The target was a YjgF-like protein, a member of a family that typically forms trimers. Its site was a surface made of loops, approached by a helical minibinder of 81 residues. Every structure and outcome below came from prediction, and no affinity was measured.

Target sequence: MSVASTHPSLSIVSTPNAPGAIGPYSQAIKVGDLLFCSGCLPVDPSTGAIPDDVAAQTKQALKNLRAVVEAGGSELGKVAKTTVFLKNMNDFLTVNKYYEDAFGDHKPARSAVEVARLPKDVLVEIECIASLK

Starting binder: GLIRDLVEARKRTERQMEIAKADPTPENIRRFKELLEEFALARAAVLLLGTPEETKRNLPIIKRAHRANVAAYEFAEELDQ

This is the structural model for those sequences.
């Protein structure tokens, strides 16, 4: 679902199929031909569950990202840039496996970084910028 | 608490959704969209601020709120078409 922001050049994206925003931010914003998505945590929006391991967390985070991207009127094949936040860089190859499963033959530009702590002490968070064209 | 707020937000949204479906005046639709925003916030708070123990204890409430929130978003999208 997209609704007008306070500025006419921006549209706010909201979906029940990913964890909602609980602060001064949106799940995604549309501007021009681009969709800017907030980082998706591996929280199951239907249950609140967070999987125990990084493989299952990556699958859930990508499922949530897909939901936000689709709610914005785009698709994972139109993602231009991702940022992958990792609690532990040693999880990089495991995360890559499920990332590749989600994007298929598409290879967005990407940064992957290790961080001191993620919300709810999750192991992975993924954000993106997607094309609306 | 977070769970009580969620249950109240769901109930208010469901009641207003029925009102807006039966009588879709601009005022009823505006009120529904206001309550939907509050309901979405209450859900996000439970999902992102709740403890694992609270989540497990309240799973039926959380699942019901998810289904209700999906239905409310679907109605909101119909109103925009």
């Amino acid at each position: 679902m997209s609704v007008a922001s306070t500025h006419p050049s921006l549209s706010i994206v909201s979906t029940p199929n990913a964890p909602g925003a609980i602060g001064p931010y949106s799940q995604a914003i549309k501007v021009g031909d681009l969709l800017f998505c907030s980082g998706c945590l591996p929280v199951d929006p239907s249950t609140g569950a967070i999987p125990d391991d990084v493989a299952a967390q990556t699958k859930q985070a990508l499922k949530n990202l897909r939901a936000v991207v689709e709610a914005g009127g785009s698709e994972l094949g139109k993602v231009a840039k991702t940022t992958v936040f990792l609690k532990n860089m040693n999880d990089f190859l495991t995360v890559n496996k499920y990332y590749e499963d989600a994007f298929g033959d598409h290879k967005p530009a990407r940064s992957a970084v290790e961080v001191a702590r993620l919300p709810k002490d999750v192991l992975v968070e993924i954000e993106c910028i997607a094309s609306l064209k | 608490g977070l769970i009580r707020d969620l249950v109240e937000a769901r109930k208010r949204t469901e009641r207003q959704m029925e009102i807006a479906k039966a009588d879709p005046t601009p005022e009823n639709i505006r009120r529904f969209k206001e309550l939907l925003e509050e309901f979405a916030l209450a859900r996000a708070a439970v999902l992102l601020l709740g403890t694992p123990e609270e989540t497990k204890r309240n799973l039926p409430i959380i699942k019901r709120a998810h289904r209700a929130n999906v239905a409310a978003y679907e109605f909101a999208e119909e109103l925009d078409q």

The binder's second helix initially faced target Gly20, Ile22 and Pro45, while its third ran past target Ser14 to Pro16 and Pro45 to Gly48. Each trial was built on and compared with the working design, the best up to that point. Mutations always refer to the binder.

The first trial changed Leu48, which rested against target Ile22 from the second helix, to Tyr. Predicted binding diminished sharply. The ring reached target Pro19, Ile22 and Leu41, but binder Arg43 lost its hydrogen bond to the target Pro16 backbone, so the added bulk may have shifted the helix.

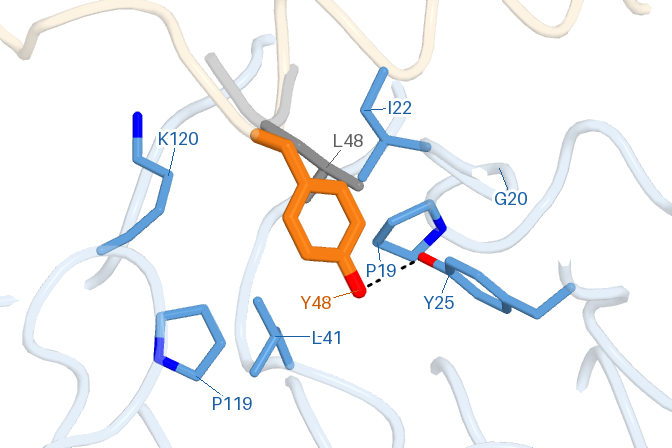
Leu48 to Tyr near target Pro19, Ile22 and Leu41, with the old side chain gray, the new one orange and target residues blue. Only one of the repeated predictions is pictured each time, with dashes for its possible hydrogen bonds; the discussion ignores those that don't recur across predictions.

The second trial paired Leu48 to Tyr with Tyr73 to His. Tyr73, on the third helix, had touched target Met1, Ser14, Thr15 and Pro16 and hydrogen-bonded to Ser14. Binding would probably be severely compromised by this pair. No reliable complex emerged to show what either residue did.

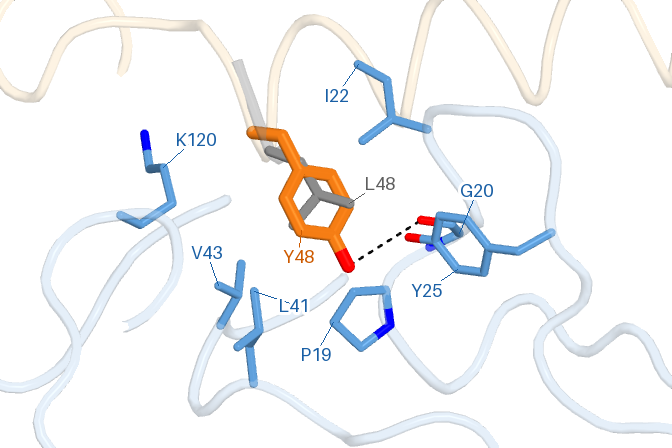
Leu48 to Tyr near target Pro19, Ile22 and Leu41.

The third trial changed Ala45, which only grazed target Ile22 from the second helix, to Leu. For this variant, predicted binding improved. Leucine settled against Ile22, probably burying hydrophobic surface beyond the reach of a methyl group. Leu45 entered the working design.

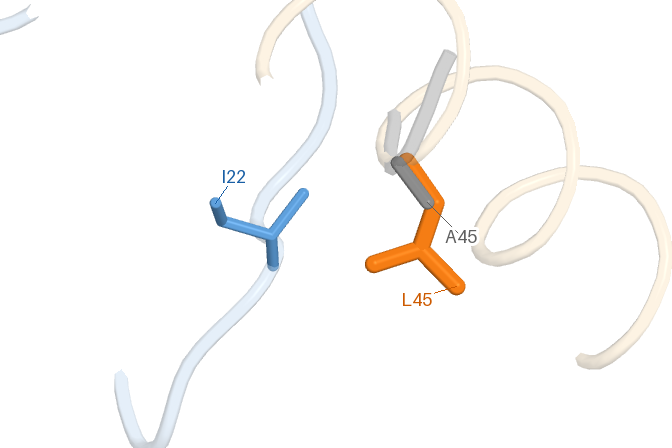
Ala45 to Leu beside target Ile22.

The fourth trial combined Ala20 to Val, away from the interface on the first helix, with Leu48 to Tyr. Leu48 now touched target Pro19 and Ile22. Per the model, binding moved downward. Tyr48 met target Ile22, Pro119 and Lys120, with a backbone hydrogen bond to Lys120, and binder Glu37 reached target Val3. Binder Leu49, however, left Ile22, a loss that may have outweighed those gains.

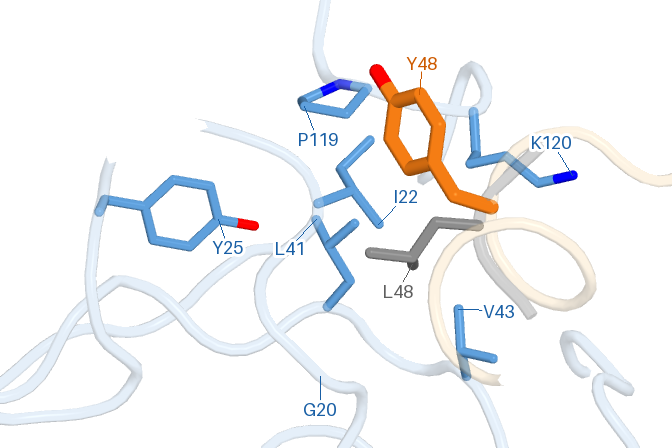
Leu48 to Tyr near target Ile22, Pro119 and Lys120.

The fifth trial joined Leu48 to Tyr with Asn69 to Gln, on the third helix against target Pro16. The pair was predicted to underperform the working design. Tyr48 again bonded to target Lys120, and Gln69 stayed on Pro16. New contacts formed elsewhere, but binder Arg43, Leu47 and Leu49 lost target Pro16, Pro45 and Ile22, respectively, suggesting an unprofitable rearrangement.

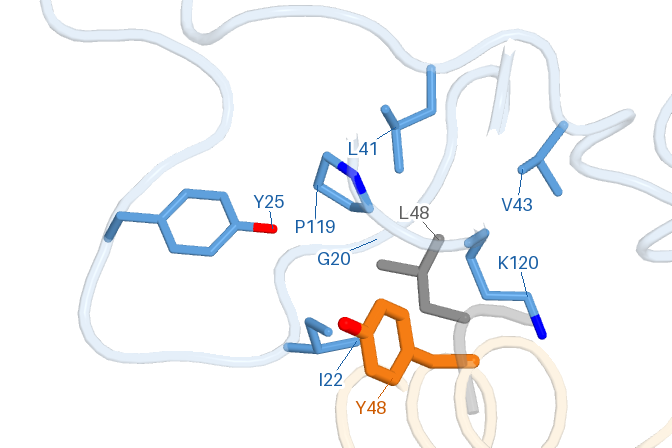
Leu48 to Tyr near target Ile22, Leu41 and Lys120.

The sixth trial made Arg43 to Lys, Leu47 to Ala, Ile62 to Gln and Asn69 to Phe. Arg43 had hydrogen-bonded to the target backbone at Pro16 and Pro45, and the others had touched target Pro45, Thr47 and Pro16, respectively. Under these mutations, predicted binding was much worse. The binder could not be placed reliably. Lysine lacks arginine's broad array of hydrogen-bond donors, but any of the four could have contributed.

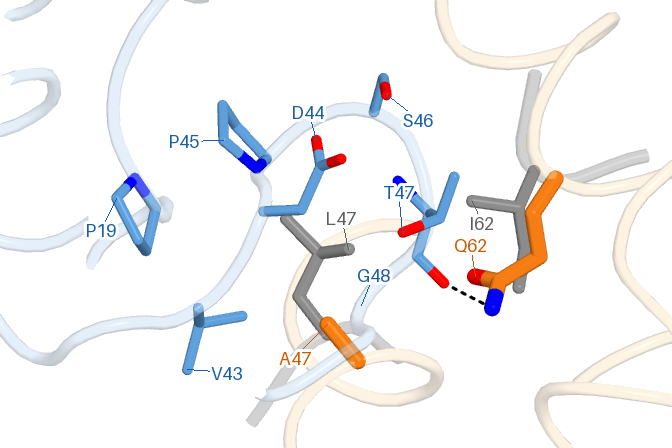
Leu47 to Ala and Ile62 to Gln near target Pro45 to Gly48.

The seventh trial tested Tyr73 to His alone, at the contact with target Met1 and Ser14 to Pro16. The mutant showed greatly diminished binding in the prediction. Its placement was uncertain, but the shorter histidine plausibly could not reach Ser14 while covering Pro16.

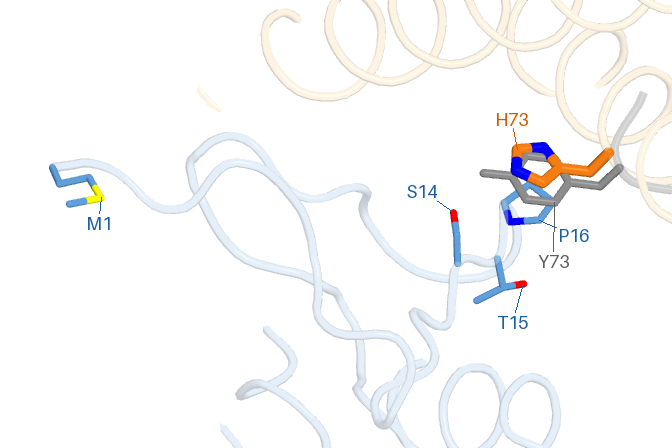
Tyr73 to His near target Met1, Ser14, Thr15 and Pro16.

The eighth trial made Arg43 to Met, at the bridge between two target loops, and Thr55 to Leu, on the third helix against target Gly48. With both, binding would probably be badly compromised. No dependable arrangement was found. Methionine's side chain cannot donate hydrogen bonds to backbone carbonyls, making it the likelier cause.

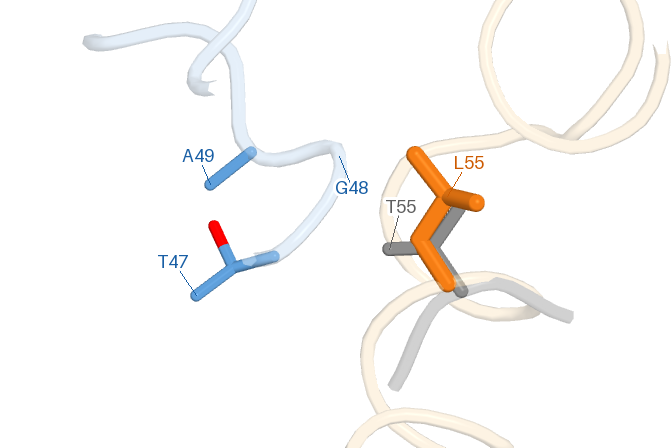
Thr55 to Leu near target Thr47, Gly48 and Ala49, overlaid on the earlier design's pose.

The ninth trial made Arg43 to Tyr, Lys63 to Arg, Tyr73 to Phe and Glu77 to Pro. Arg43 and Tyr73 had supplied hydrogen bonds, whereas Lys63 brushed target Ser46 and Thr47, and Glu77 brushed Met1. Binding probably deteriorated greatly for this variant. The complex was poorly defined, and losing the arginine, losing the tyrosine hydroxyl or putting proline in a helix could each explain that.

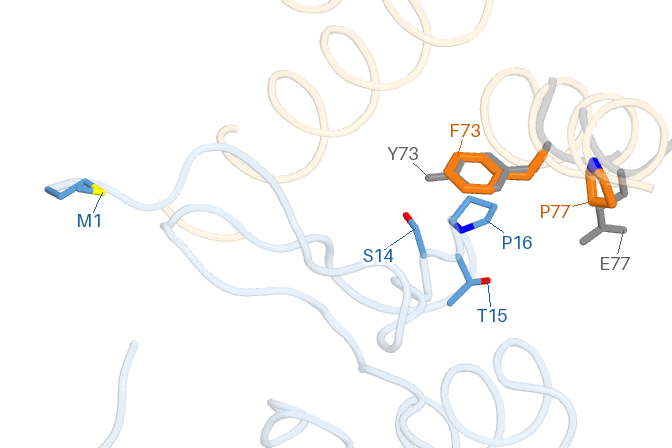
Tyr73 to Phe and Glu77 to Pro near target Met1 and Ser14 to Pro16.

The tenth trial made Leu48 to Tyr and Leu49 to Phe, neighbors that both lay against target Ile22. Modelled binding moved upward. Tyr48 touched target Ile22, Pro119 and Lys120 and bonded to Lys120 through its backbone. Phe49 only skimmed Lys120, and binder Arg43 lost its Pro16 bond. Tyr48 had made the same contacts in the fourth trial, so they did not explain the gain, which apparently depended on its pairing with Phe49. Both mutations were kept.

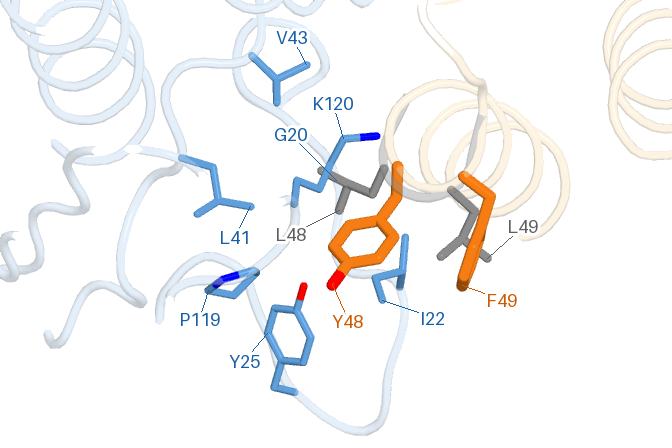
Leu48 to Tyr and Leu49 to Phe near target Ile22, Pro119 and Lys120.

The eleventh trial made Glu37 to Lys, Arg43 to Gln, Leu47 to Lys and Leu59 to Phe. Glu37 had grazed target Val3 and Ala4, Arg43 and Leu47 had engaged Pro45, and Leu59 had touched Thr47. This set was predicted to fall far short of the working design. It gave no trustworthy complex, perhaps because both the hydrogen bond and the nonpolar contact at Pro45 were disturbed.

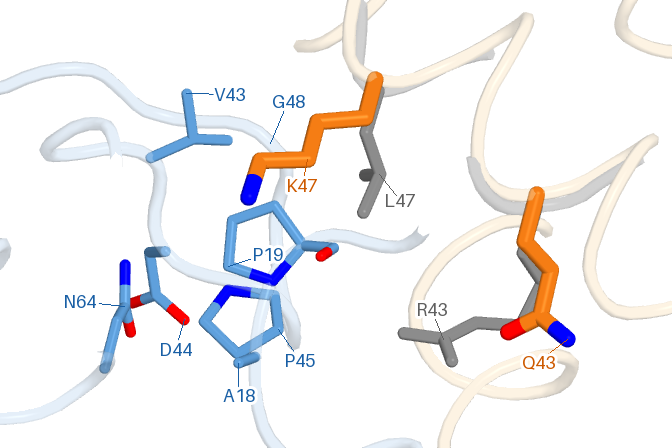
Leu47 to Lys and Arg43 to Gln near target Val43, Asp44 and Pro45, overlaid on the earlier design's pose.

The twelfth trial made Leu41 to Met, at the fringe of target Ala21 and Ile22, and Tyr73 to Lys, at the Ser14 contact. Predicted binding was essentially unaffected. Met41 remained peripheral, while Lys73 preserved the Ser14 hydrogen bond and the Pro16 contact. Binder His66 added bonds to target Pro16 and Asn17. Position 73 therefore seemed to need reach and a donor more than a ring. The working design was unchanged.

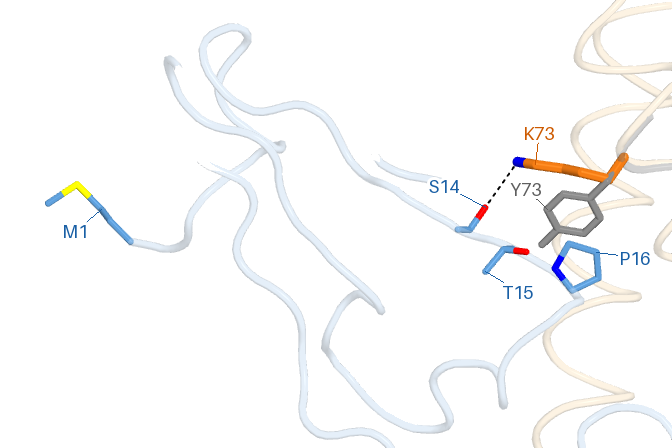
Tyr73 to Lys near target Ser14, Thr15 and Pro16.

The thirteenth trial made Glu37 to Asp and Leu41 to Glu, both at marginal contacts, with Tyr48 to Leu and Tyr73 to His, which had engaged target Lys120 and Ser14, respectively. The mutant's predicted binding was strongly diminished. No clear placement resulted, and His73, already unfavorable alone, may have been enough to cause this.

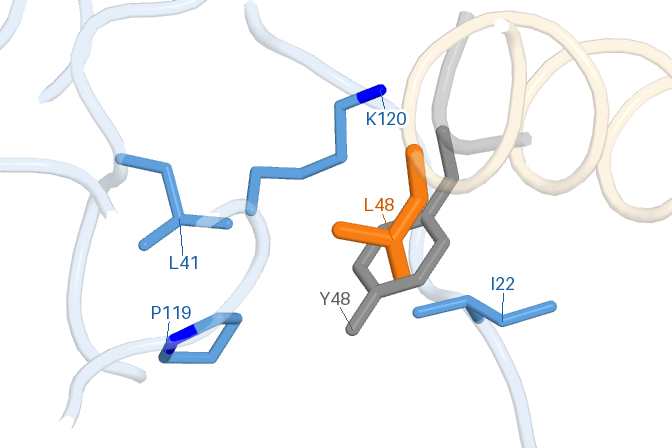
Tyr48 to Leu near target Ile22, Pro119 and Lys120.

The fourteenth trial made Glu37 to Asp and Lys63 to Trp, where the old residues had lightly touched target Val3 and Ala4, and Ser46 and Thr47, respectively. Binding would probably be heavily compromised. Asp37 grazed target Ser2, Trp63 lay on Ser46, and binder Arg43 regained its Pro16 bond. These contacts did not account for the decline.

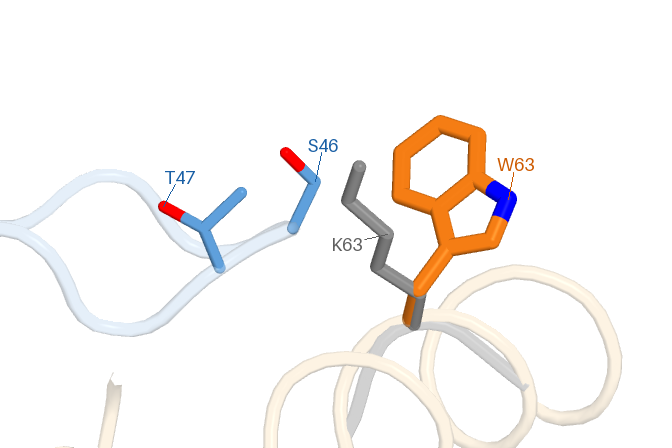
Lys63 to Trp beside target Ser46 and Thr47.

The fifteenth trial changed Ala44, which sat against target Gly20 from the second helix, to Leu. For this variant, binding probably deteriorated steeply. The binder had no convincing placement. Glycine lets a helix approach closely, and leucine likely did not fit the gap.

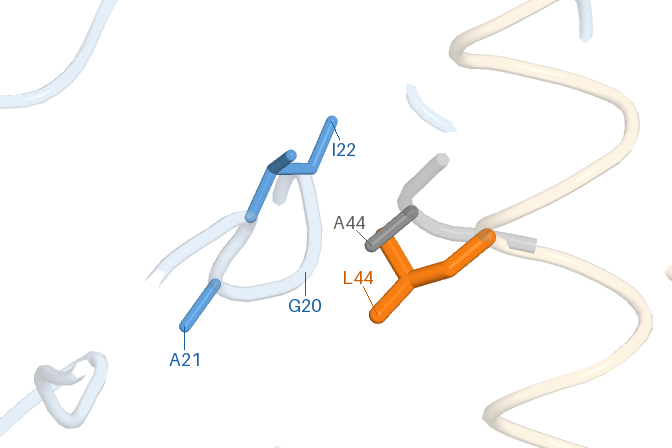
Ala44 to Leu near target Gly20, Ala21 and Ile22.

The sixteenth trial changed the same Ala44, facing target Gly20, to Glu. Per the model, binding moved far downward. The complex was again uncertain. With nonpolar and charged replacements both disfavored, size was the simplest explanation.

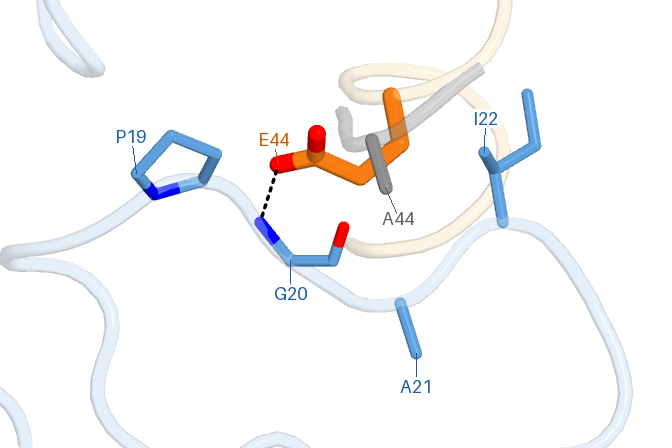
Ala44 to Glu near target Pro19 to Ile22.

The seventeenth trial made Gly1 to Asp, Leu47 to Ile, Thr55 to Leu and Asn69 to Gln. Gly1 had no lasting target contact, and the others had touched target Pro45, Gly48 and Pro16, respectively. The set was predicted to outperform the working design. Ile47 and Leu55 both met target Gly48, and Gln69 stayed on Pro16. Binder Arg43 and His66 gained hydrogen bonds to the Pro16 backbone, although Tyr48 left target Pro119. A snugger fit on both loops was plausible, but no single mutation could be credited. All four were carried forward.

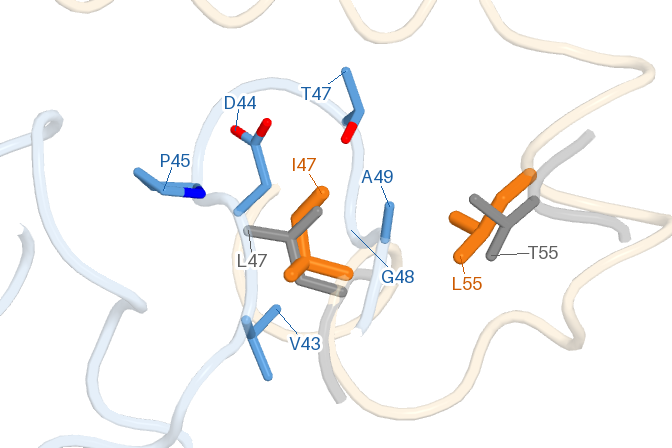
Leu47 to Ile and Thr55 to Leu near target Pro45, Thr47 and Gly48.

The eighteenth trial made Leu41 to Met, Phe49 to Leu, Leu59 to Phe and Gln69 to Tyr. Leu41 had skimmed target Ala21 and Ile22, Phe49 had no persistent partner, and Leu59 and Gln69 had touched Thr47 and Pro16. Under these mutations, expected binding was much worse. Phe59 and Tyr69 kept those partners and some new contacts formed, but binder Arg43, Ala44 and Tyr48 lost their contacts with target Pro16, Gly20 and Lys120, respectively. The larger rings or the loss of Phe49 may have unseated the second helix.

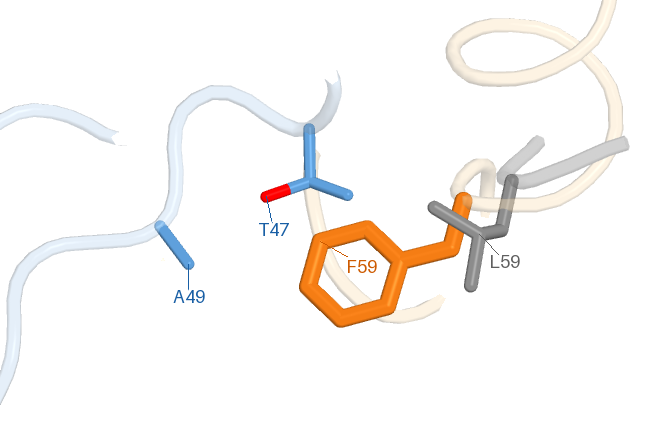
Leu59 to Phe near target Thr47 and Ala49.

The best design was that of the seventeenth trial, with a confidently modelled interface and predicted binding far better than the start. It carried Gly1 to Asp, Ala45 to Leu, Leu47 to Ile, Leu48 to Tyr, Leu49 to Phe, Thr55 to Leu and Asn69 to Gln.

Final binder: DLIRDLVEARKRTERQMEIAKADPTPENIRRFKELLEEFALARALVIYFGTPEELKRNLPIIKRAHRAQVAAYEFAEELDQ

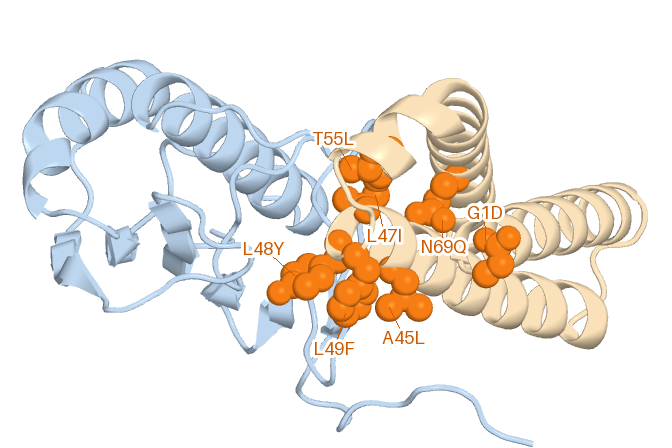
The final complex, with the target pale blue, the binder pale orange and side chains differing from the start as orange spheres.

The predictions favored a binder with Arg43 bridging the target backbone at Pro16 and Pro45, a small Ala44 against target Gly20, and a hydrophobic Leu45 on target Ile22. Tyr48, spanning target Ile22 and Lys120, was favored only alongside Phe49. Aliphatic side chains at binder positions 47, 55, 59 and 62 covered target Thr47 and Gly48, while binder His66, Gln69 and Val70 surrounded target Pro16. Position 73 suited a long donor, Tyr or Lys, able to reach target Ser14. The clearest things to avoid were enlarging Ala44 and placing His at 73. Replacing Arg43 or putting aromatic rings at 59, 63 or 69 also accompanied large predicted losses, though always together with other mutations.